Engineer: This site mixes acidic side chains with a hydrophobic patch around a tryptophan, so a binder has to cover nonpolar surface while accommodating the carboxylates beside it. The target is a DUF4926 domain-containing protein from Methylobacterium, possibly one domain of it, and the binder is a nanobody.

The target sequence is: MVVDSRSPADRAPTGTAFRELDRVRTLAEVIGEDGERVPVGSTGTIVAVWGAGAAFDVEFTRPVEALAAIAPEDLVLVERAGA

The starting nanobody is: QVQLVESGGGLVQAGGSLRLSCAASGFISPEYRIGWYRQAPGKQRELVAAIYSKGYIKYADFVKGRFTISRGNAKNTVYLQMNSLSVEDTAVYYCATREWDYERGRITRYWGQGTQVTVSS

Co-folded model of the target and the binder:
């Protein structure tokens, strides 16, 4: 059993990483593709996985509509796709 | 290297319909995103609609159900069916996709050359 769940987030979970259509929350303010400011804690949907999980495209609708590329260390899972 | 070619633009009367096509050549990830954007003279380019590989679709608020984005069968083609057109829809329409730049380790957005849509009253 893994002893420490506080292991560095840079060591993304193998095989349990974020996937397309997961609902996620951002841990930092992000700037959308077209300059939108998306506040910390905003939730969105992963719509693409890039670089084997190095970055994720997230579509946000509230409070700001935006598409942003976000690193996995700035995301937390809210709801797994198909739940 | 991705290349995008838009087609289907032209002159149409208000209330009419037009169907735009975006054909992509080169490698496209099965998880691709293709978006339609438009730019009217003197205005900033704005999203119209986007479609993702797993079926997620987004429309800009101004579309109001008048346009439909869809994928071609096994082809790398995306369509934008535009109905109930008005003069405010006059613009150059571009398709765009996003790809992973393996050399730089980042996402790059690629654009087509654009197709003109002109709606006469």
């Amino acid at each position: 059993m893994v002893v420490d769940s506080r292991s560095p987030a840079d060591r993304a979970p193998t095989g349990t990483a974020f996937r397309e259509l997961d609902r996620v929350r951002t841990l930092a303010e992000v700037i959308g593709e077209d300059g939108e400011r998306v506040p910390v804690g905003s939730t969105g949907t992963i719509v693409a996985v890039w670089g084997a999980g190095a970055a994720f495209d997230v579509e946000f609708t509230r409070p700001v509509e935006a598409l942003a590329a976000i690193a996995p260390e700035d995301l937390v899972l809210v709801e797994r796709a198909g739940a | 290297q991705v290349q995008l070619v838009e087609s289907g633009g032209g002159l149409v009367q208000a209330g009419g319909s037009l169907r735009l096509s975006c054909a992509a050549s080169g490698f496209i990830s099965p998880e691709y995103r293709i978006g339609w954007y438009r730019q009217a003279p003197g205005k900033q380019r704005e999203l119209v609609a986007a479609i993702y590989s797993k079926g997620y679709i987004k429309y800009a608020d101004f579309v109001k159900g008048r346009f439909t984005i869809s994928r071609g069968n096994a082809k790398n083609t995306v369509y934008l069916q535009m109905n109930s057109l008005s003069v405010e829809d006059t613009a150059v329409y571009y398709c765009a996709t996003r790809e992973w730049d393996y050399e730089r380790g980042r996402i790059t957005r690629y654009w087509g050359q654009g197709t003109q849509v002109t709606v006469s009253s």

Analyst: Every structure and effect here is a prediction, and none rests on a binding measurement. Numbering runs sequentially along each chain, without an antibody scheme. At the start, the binder's CDR2 lies against target E20, V47 and E59, while its CDR3 covers target W50 and pairs arginines with nearby acids. Each round is compared with the parent sequence, the best design up to that point.

Engineer: What does K54N do in CDR2?

Analyst: Computed binding goes up sharply, and K54N joins the parent sequence. The lysine only rests against target E20. Asparagine keeps that contact and hydrogen bonds to E20 and the backbone of target V47, so a short amide seems to fit better than a long cation. The pose also shifts: binder Y52 gains target A48 and W50, while binder R33 leaves target E59 and L67.

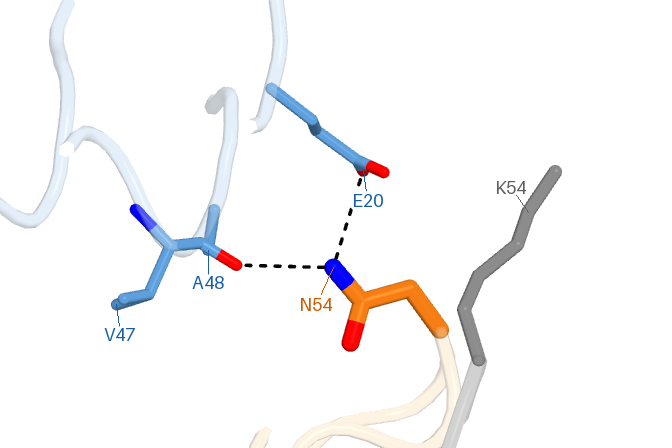
K54N near target E20, V47 and A48, with the old binder laid onto the new pose, the old side chain gray, the new one orange and target residues blue. Here and below, any dashes link polar atoms that lie close in one sampled model; the discussion ignores those that don't recur across predictions.

Engineer: And E31S, in CDR1?

Analyst: It is predicted to be deleterious, so E31 stays. The glutamate lies against target W50 and hydrogen bonds to the backbone of target G51. Serine bonds to target E20 instead, and the pose moves, taking binder Y52 off target W50 and D57. Those losses may outweigh the new bonds.

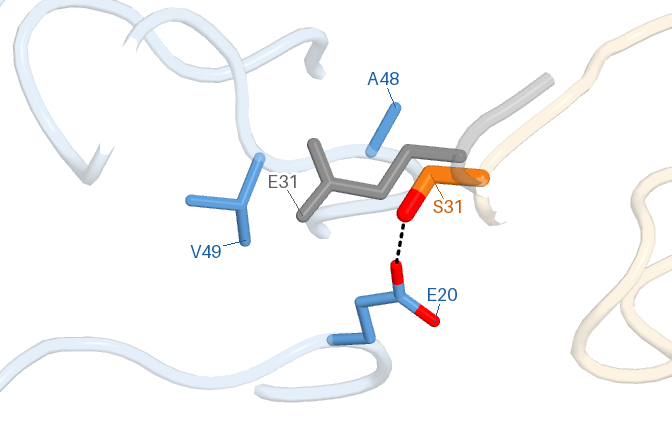
E31S near target E20, A48 and V49, with the old binder laid onto the new pose.

Engineer: How does K58H fare in CDR2?

Analyst: It is expected to help and is carried forward. Lysine's salt bridge to target E59 gives way to a histidine that hydrogen bonds to E59 and packs against it and target L67. The ring plausibly suits a spot where an acid adjoins a leucine. Elsewhere, binder R33 gains a salt bridge to target D57, and binder Y56 settles against target E59.

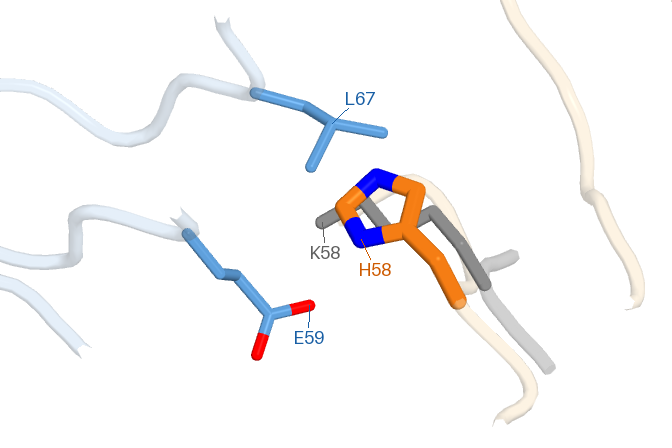
K58H with target E59 and L67.

Engineer: What about E99Q, in CDR3?

Analyst: This mutation is predicted to be neutral, and the parent sequence stands. Either side chain only grazes target W50. Removing a negative charge might seem useful against an acidic target, but this one is probably too peripheral to matter.

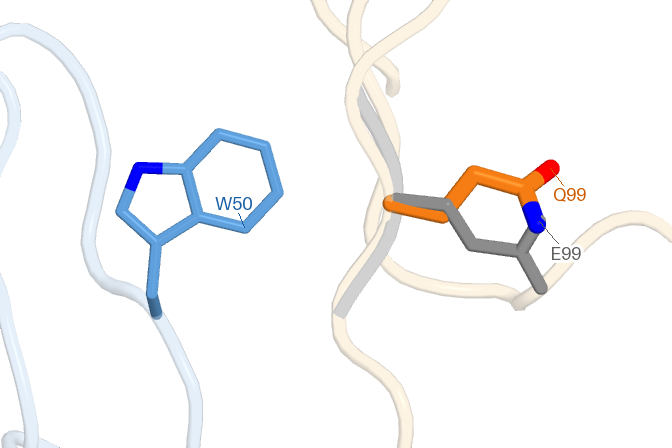
E99Q beside target W50.

Engineer: What happens with Y32F, in CDR1?

Analyst: Computed binding is about the same, so Y32 remains. Both rings make only glancing contact with target W50, and the hydroxyl appears to add little.

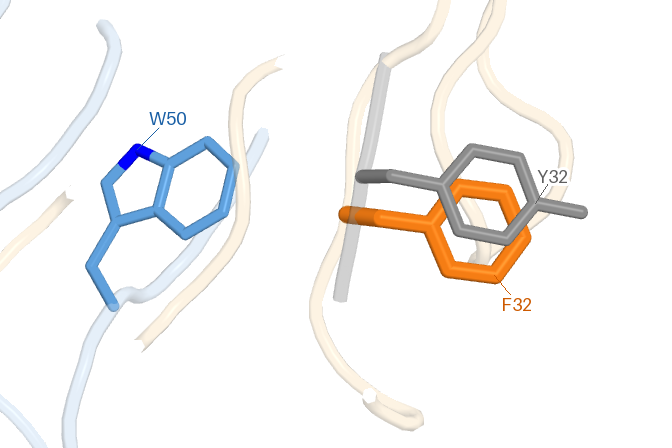
Y32F beside target W50.

Engineer: And Y32M?

Analyst: That is computed to be unfavorable and is dropped. Methionine skims target W50 just as tyrosine does, so the contacts do not explain the difference.

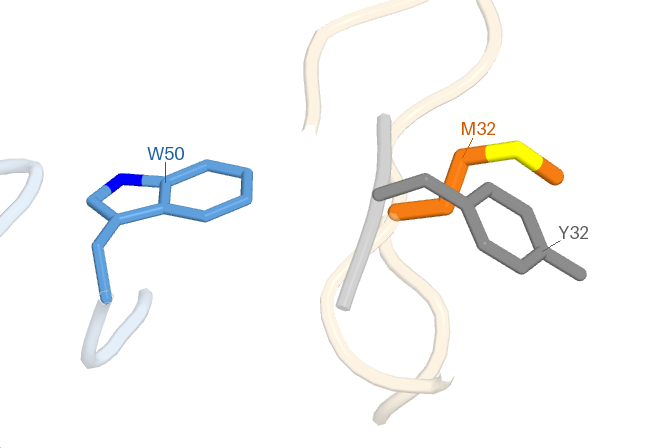
Y32M beside target W50.

Engineer: What does R33G do in CDR1?

Analyst: Computed binding goes down steeply, so the arginine stays. Binder R33 forms salt bridges with target E33 and D57, whereas glycine hardly reaches target W50. Other contacts rearrange, and binder Y56 loses its hydrogen bond to target E59. Removing the side chain takes away bulk as well as charge, and either could matter.

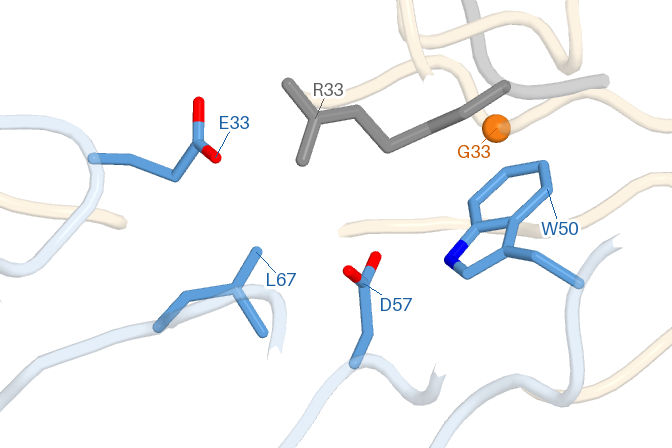
R33G with target E33, W50, D57 and L67.

Engineer: How about Y52F, in CDR2?

Analyst: It is predicted to be strongly deleterious and is not kept. Tyrosine packs against target V47, A48, W50 and D57 and hydrogen bonds to D57. Phenylalanine keeps much of that packing and reaches target L67, but loses W50 and the hydrogen bond. The hydroxyl likely positions the ring and gives the adjacent carboxylate a partner.

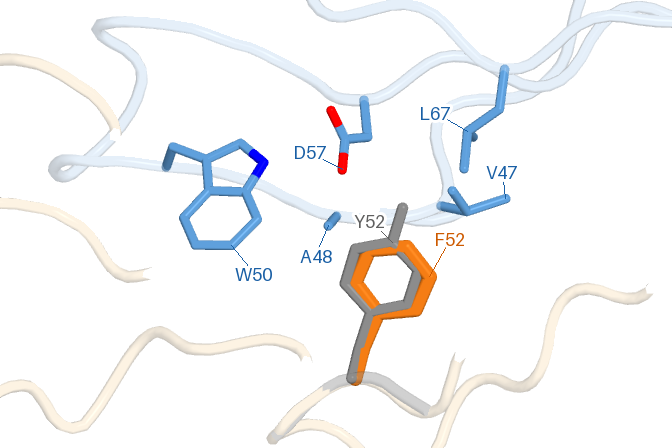
Y52F with target V47, A48, W50, D57 and L67.

Engineer: What comes of R33H?

Analyst: It is expected to hurt badly, and R33 is retained. Histidine leans on target W50 but gives up the salt bridges to target E33 and D57, and binder Y56 loses its packing on target E59. A short, rigid ring may be unable to fill the space arginine occupies.

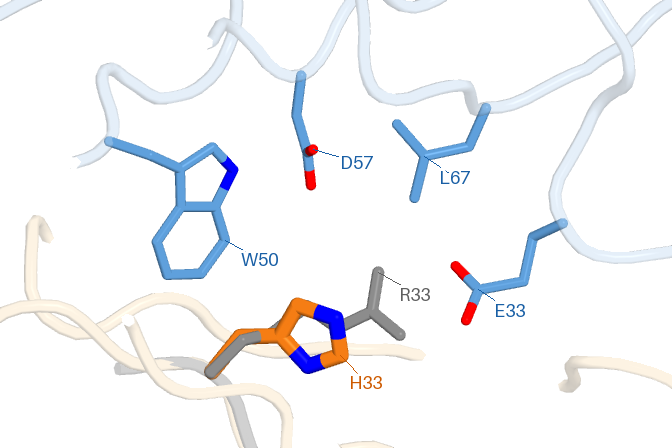
R33H with target E33, W50, D57 and L67.

Engineer: And H58N, in CDR2?

Analyst: That is computed to be highly unfavorable, so H58 stays. Asparagine still hydrogen bonds to target E59 but lacks histidine's packing against E59 and target L67. The salt bridge from binder R33 to target D57 also goes. Since lysine and asparagine both make a polar contact with E59, histidine's advantage probably lies in its packing.

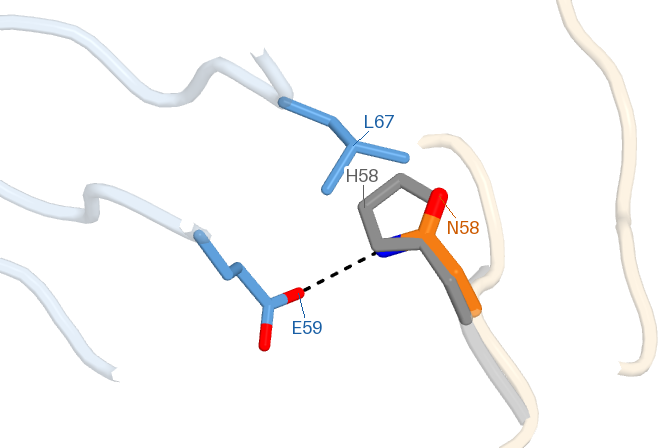
H58N with target E59 and L67.

Engineer: What does R98H+E99Q do in CDR3?

Analyst: The pair is predicted to be beneficial, and both mutations enter the parent sequence. Binder R98 packs against target E33 and forms a salt bridge with it, while H98 makes a hydrogen bond there instead. Binder position 99 still only brushes target W50. E99Q alone is neutral on the same parent sequence, which points to R98H or to the combination. The contacts do not show why the exchange is favorable.

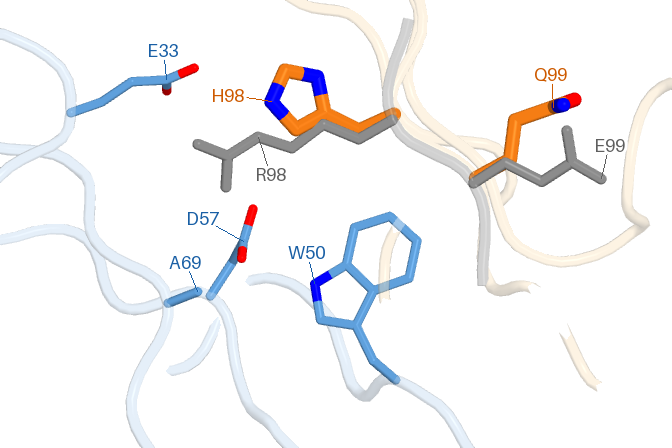
R98H+E99Q with target E33, W50, D57 and A69.

Engineer: How does Y52F fare on this parent sequence?

Analyst: Computed binding goes down, and tyrosine is kept. Phenylalanine again gains target L67 while losing target W50 and the hydrogen bond to target D57. The penalty is smaller than before, but its recurrence supports a role for the hydroxyl.

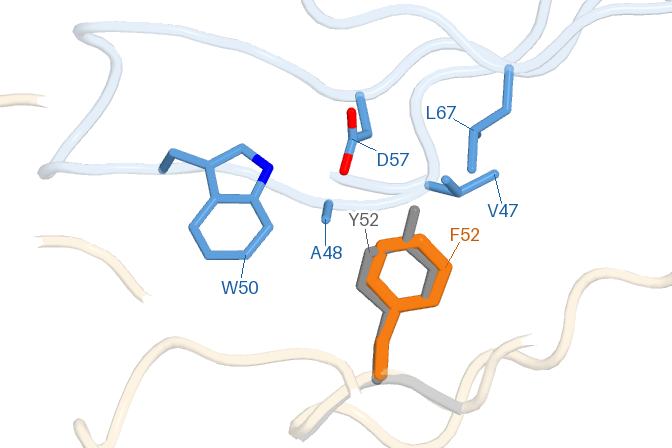
Y52F with target V47, A48, W50, D57 and L67.

Engineer: And R33M?

Analyst: It is predicted to be neutral, so R33 remains. Methionine trades the salt bridges to target E33 and D57 for packing against target W50, so the charge seems dispensable here. A long, flexible side chain may be what glycine and histidine lack. However, those rounds precede R98H+E99Q, so the changed background could also account for the tolerance.

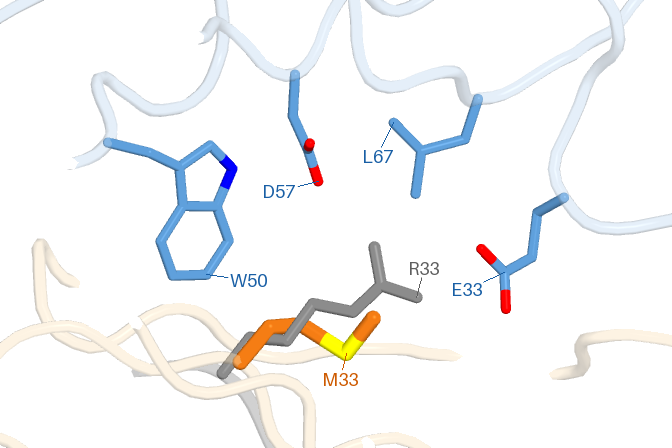
R33M with target E33, W50, D57 and L67.

Engineer: What about Y52W+Y56E, in CDR2?

Analyst: Together they are expected to hurt severely, and neither is kept. In the parent sequence, Y52 covers the hydrophobic patch and bonds to target D57, while Y56 lies against target V47 and E59 and bonds to E59. The variant cannot be placed reliably on the target, so its contacts are unknown. Tryptophan may be too bulky, and glutamate may repel E59, but this round cannot separate their effects.

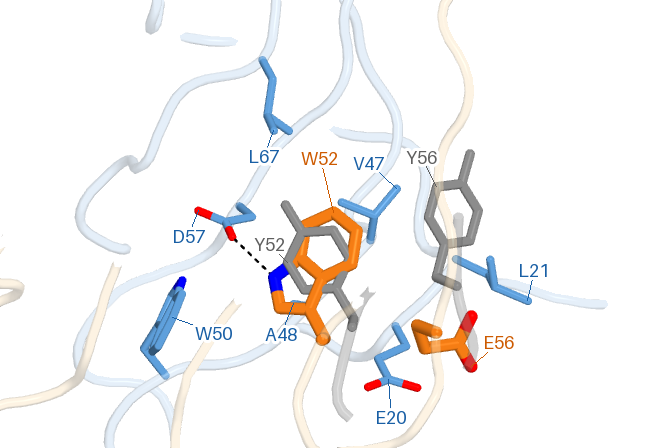
Y52W+Y56E with target E20, L21, V47, A48, W50, D57 and L67.

Engineer: What does H98V do in CDR3?

Analyst: Computed binding holds about level, and H98 stays. Valine loses the hydrogen bond to target E33 and rests against target W50 instead. One contact may offset the other, suggesting that this position accepts compact side chains of quite different chemistry.

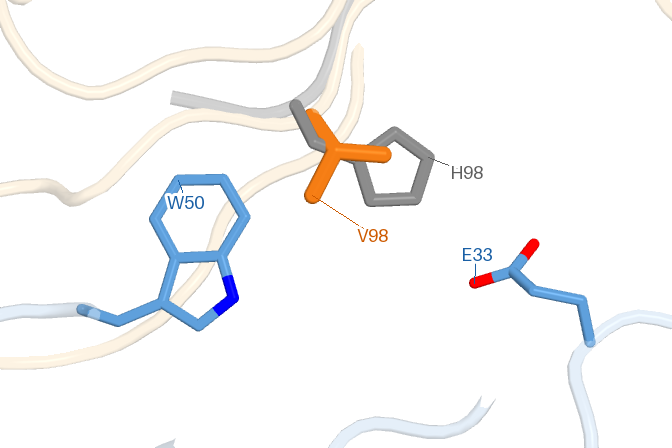
H98V with target E33 and W50.

Engineer: And Y32M on this parent sequence?

Analyst: Here it is predicted to be neutral and is not adopted. Both residues again make only marginal contact with target W50. The earlier penalty may depend on the background, though the contacts offer no reason.

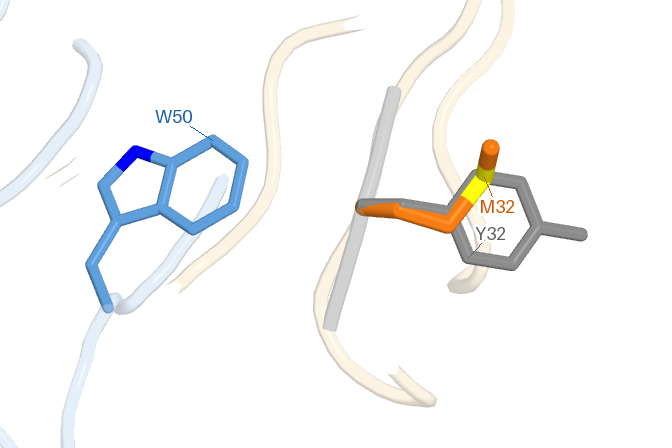
Y32M beside target W50.

Engineer: Which design ranks best overall?

Analyst: The one carrying K54N+K58H+R98H+E99Q. Its computed binding is far better than that of the start, and its interface is predicted with confidence.

Its sequence is: QVQLVESGGGLVQAGGSLRLSCAASGFISPEYRIGWYRQAPGKQRELVAAIYSNGYIHYADFVKGRFTISRGNAKNTVYLQMNSLSVEDTAVYYCATHQWDYERGRITRYWGQGTQVTVSS

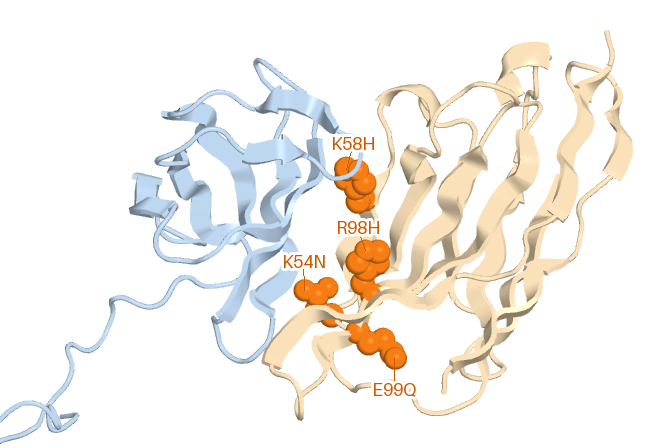
The whole final complex, with the target pale blue, the binder pale orange and the side chains that differ from the start as orange spheres.

Engineer: So what does this target want from a binder?

Analyst: The predictions favor side chains that pack and hydrogen bond at once, especially in CDR2. That means tyrosine at binder position 52, covering the hydrophobic patch and bonding to target D57; asparagine at 54, reaching target E20 and the V47 backbone; and histidine at 58, against target E59 and L67. Binder Y56 adds contacts with target V47 and E59, and binder W100 and I107 cover target W50, though no round isolates their contributions.

In the binder's CDR1, glutamate is favored over serine at 31, an aromatic ring is the safer choice at 32, and 33 appears to suit a long side chain. At binder position 98, histidine and valine serve about equally.

The predictions argue against removing the binder's hydroxyl at 52 or ring at 58, putting glycine or histidine at 33, and combining tryptophan at 52 with an acid at 56. They also caution against choosing positive charge simply because the site is acidic: the best design replaces lysines and an arginine with shorter polar residues, and its computed binding is higher.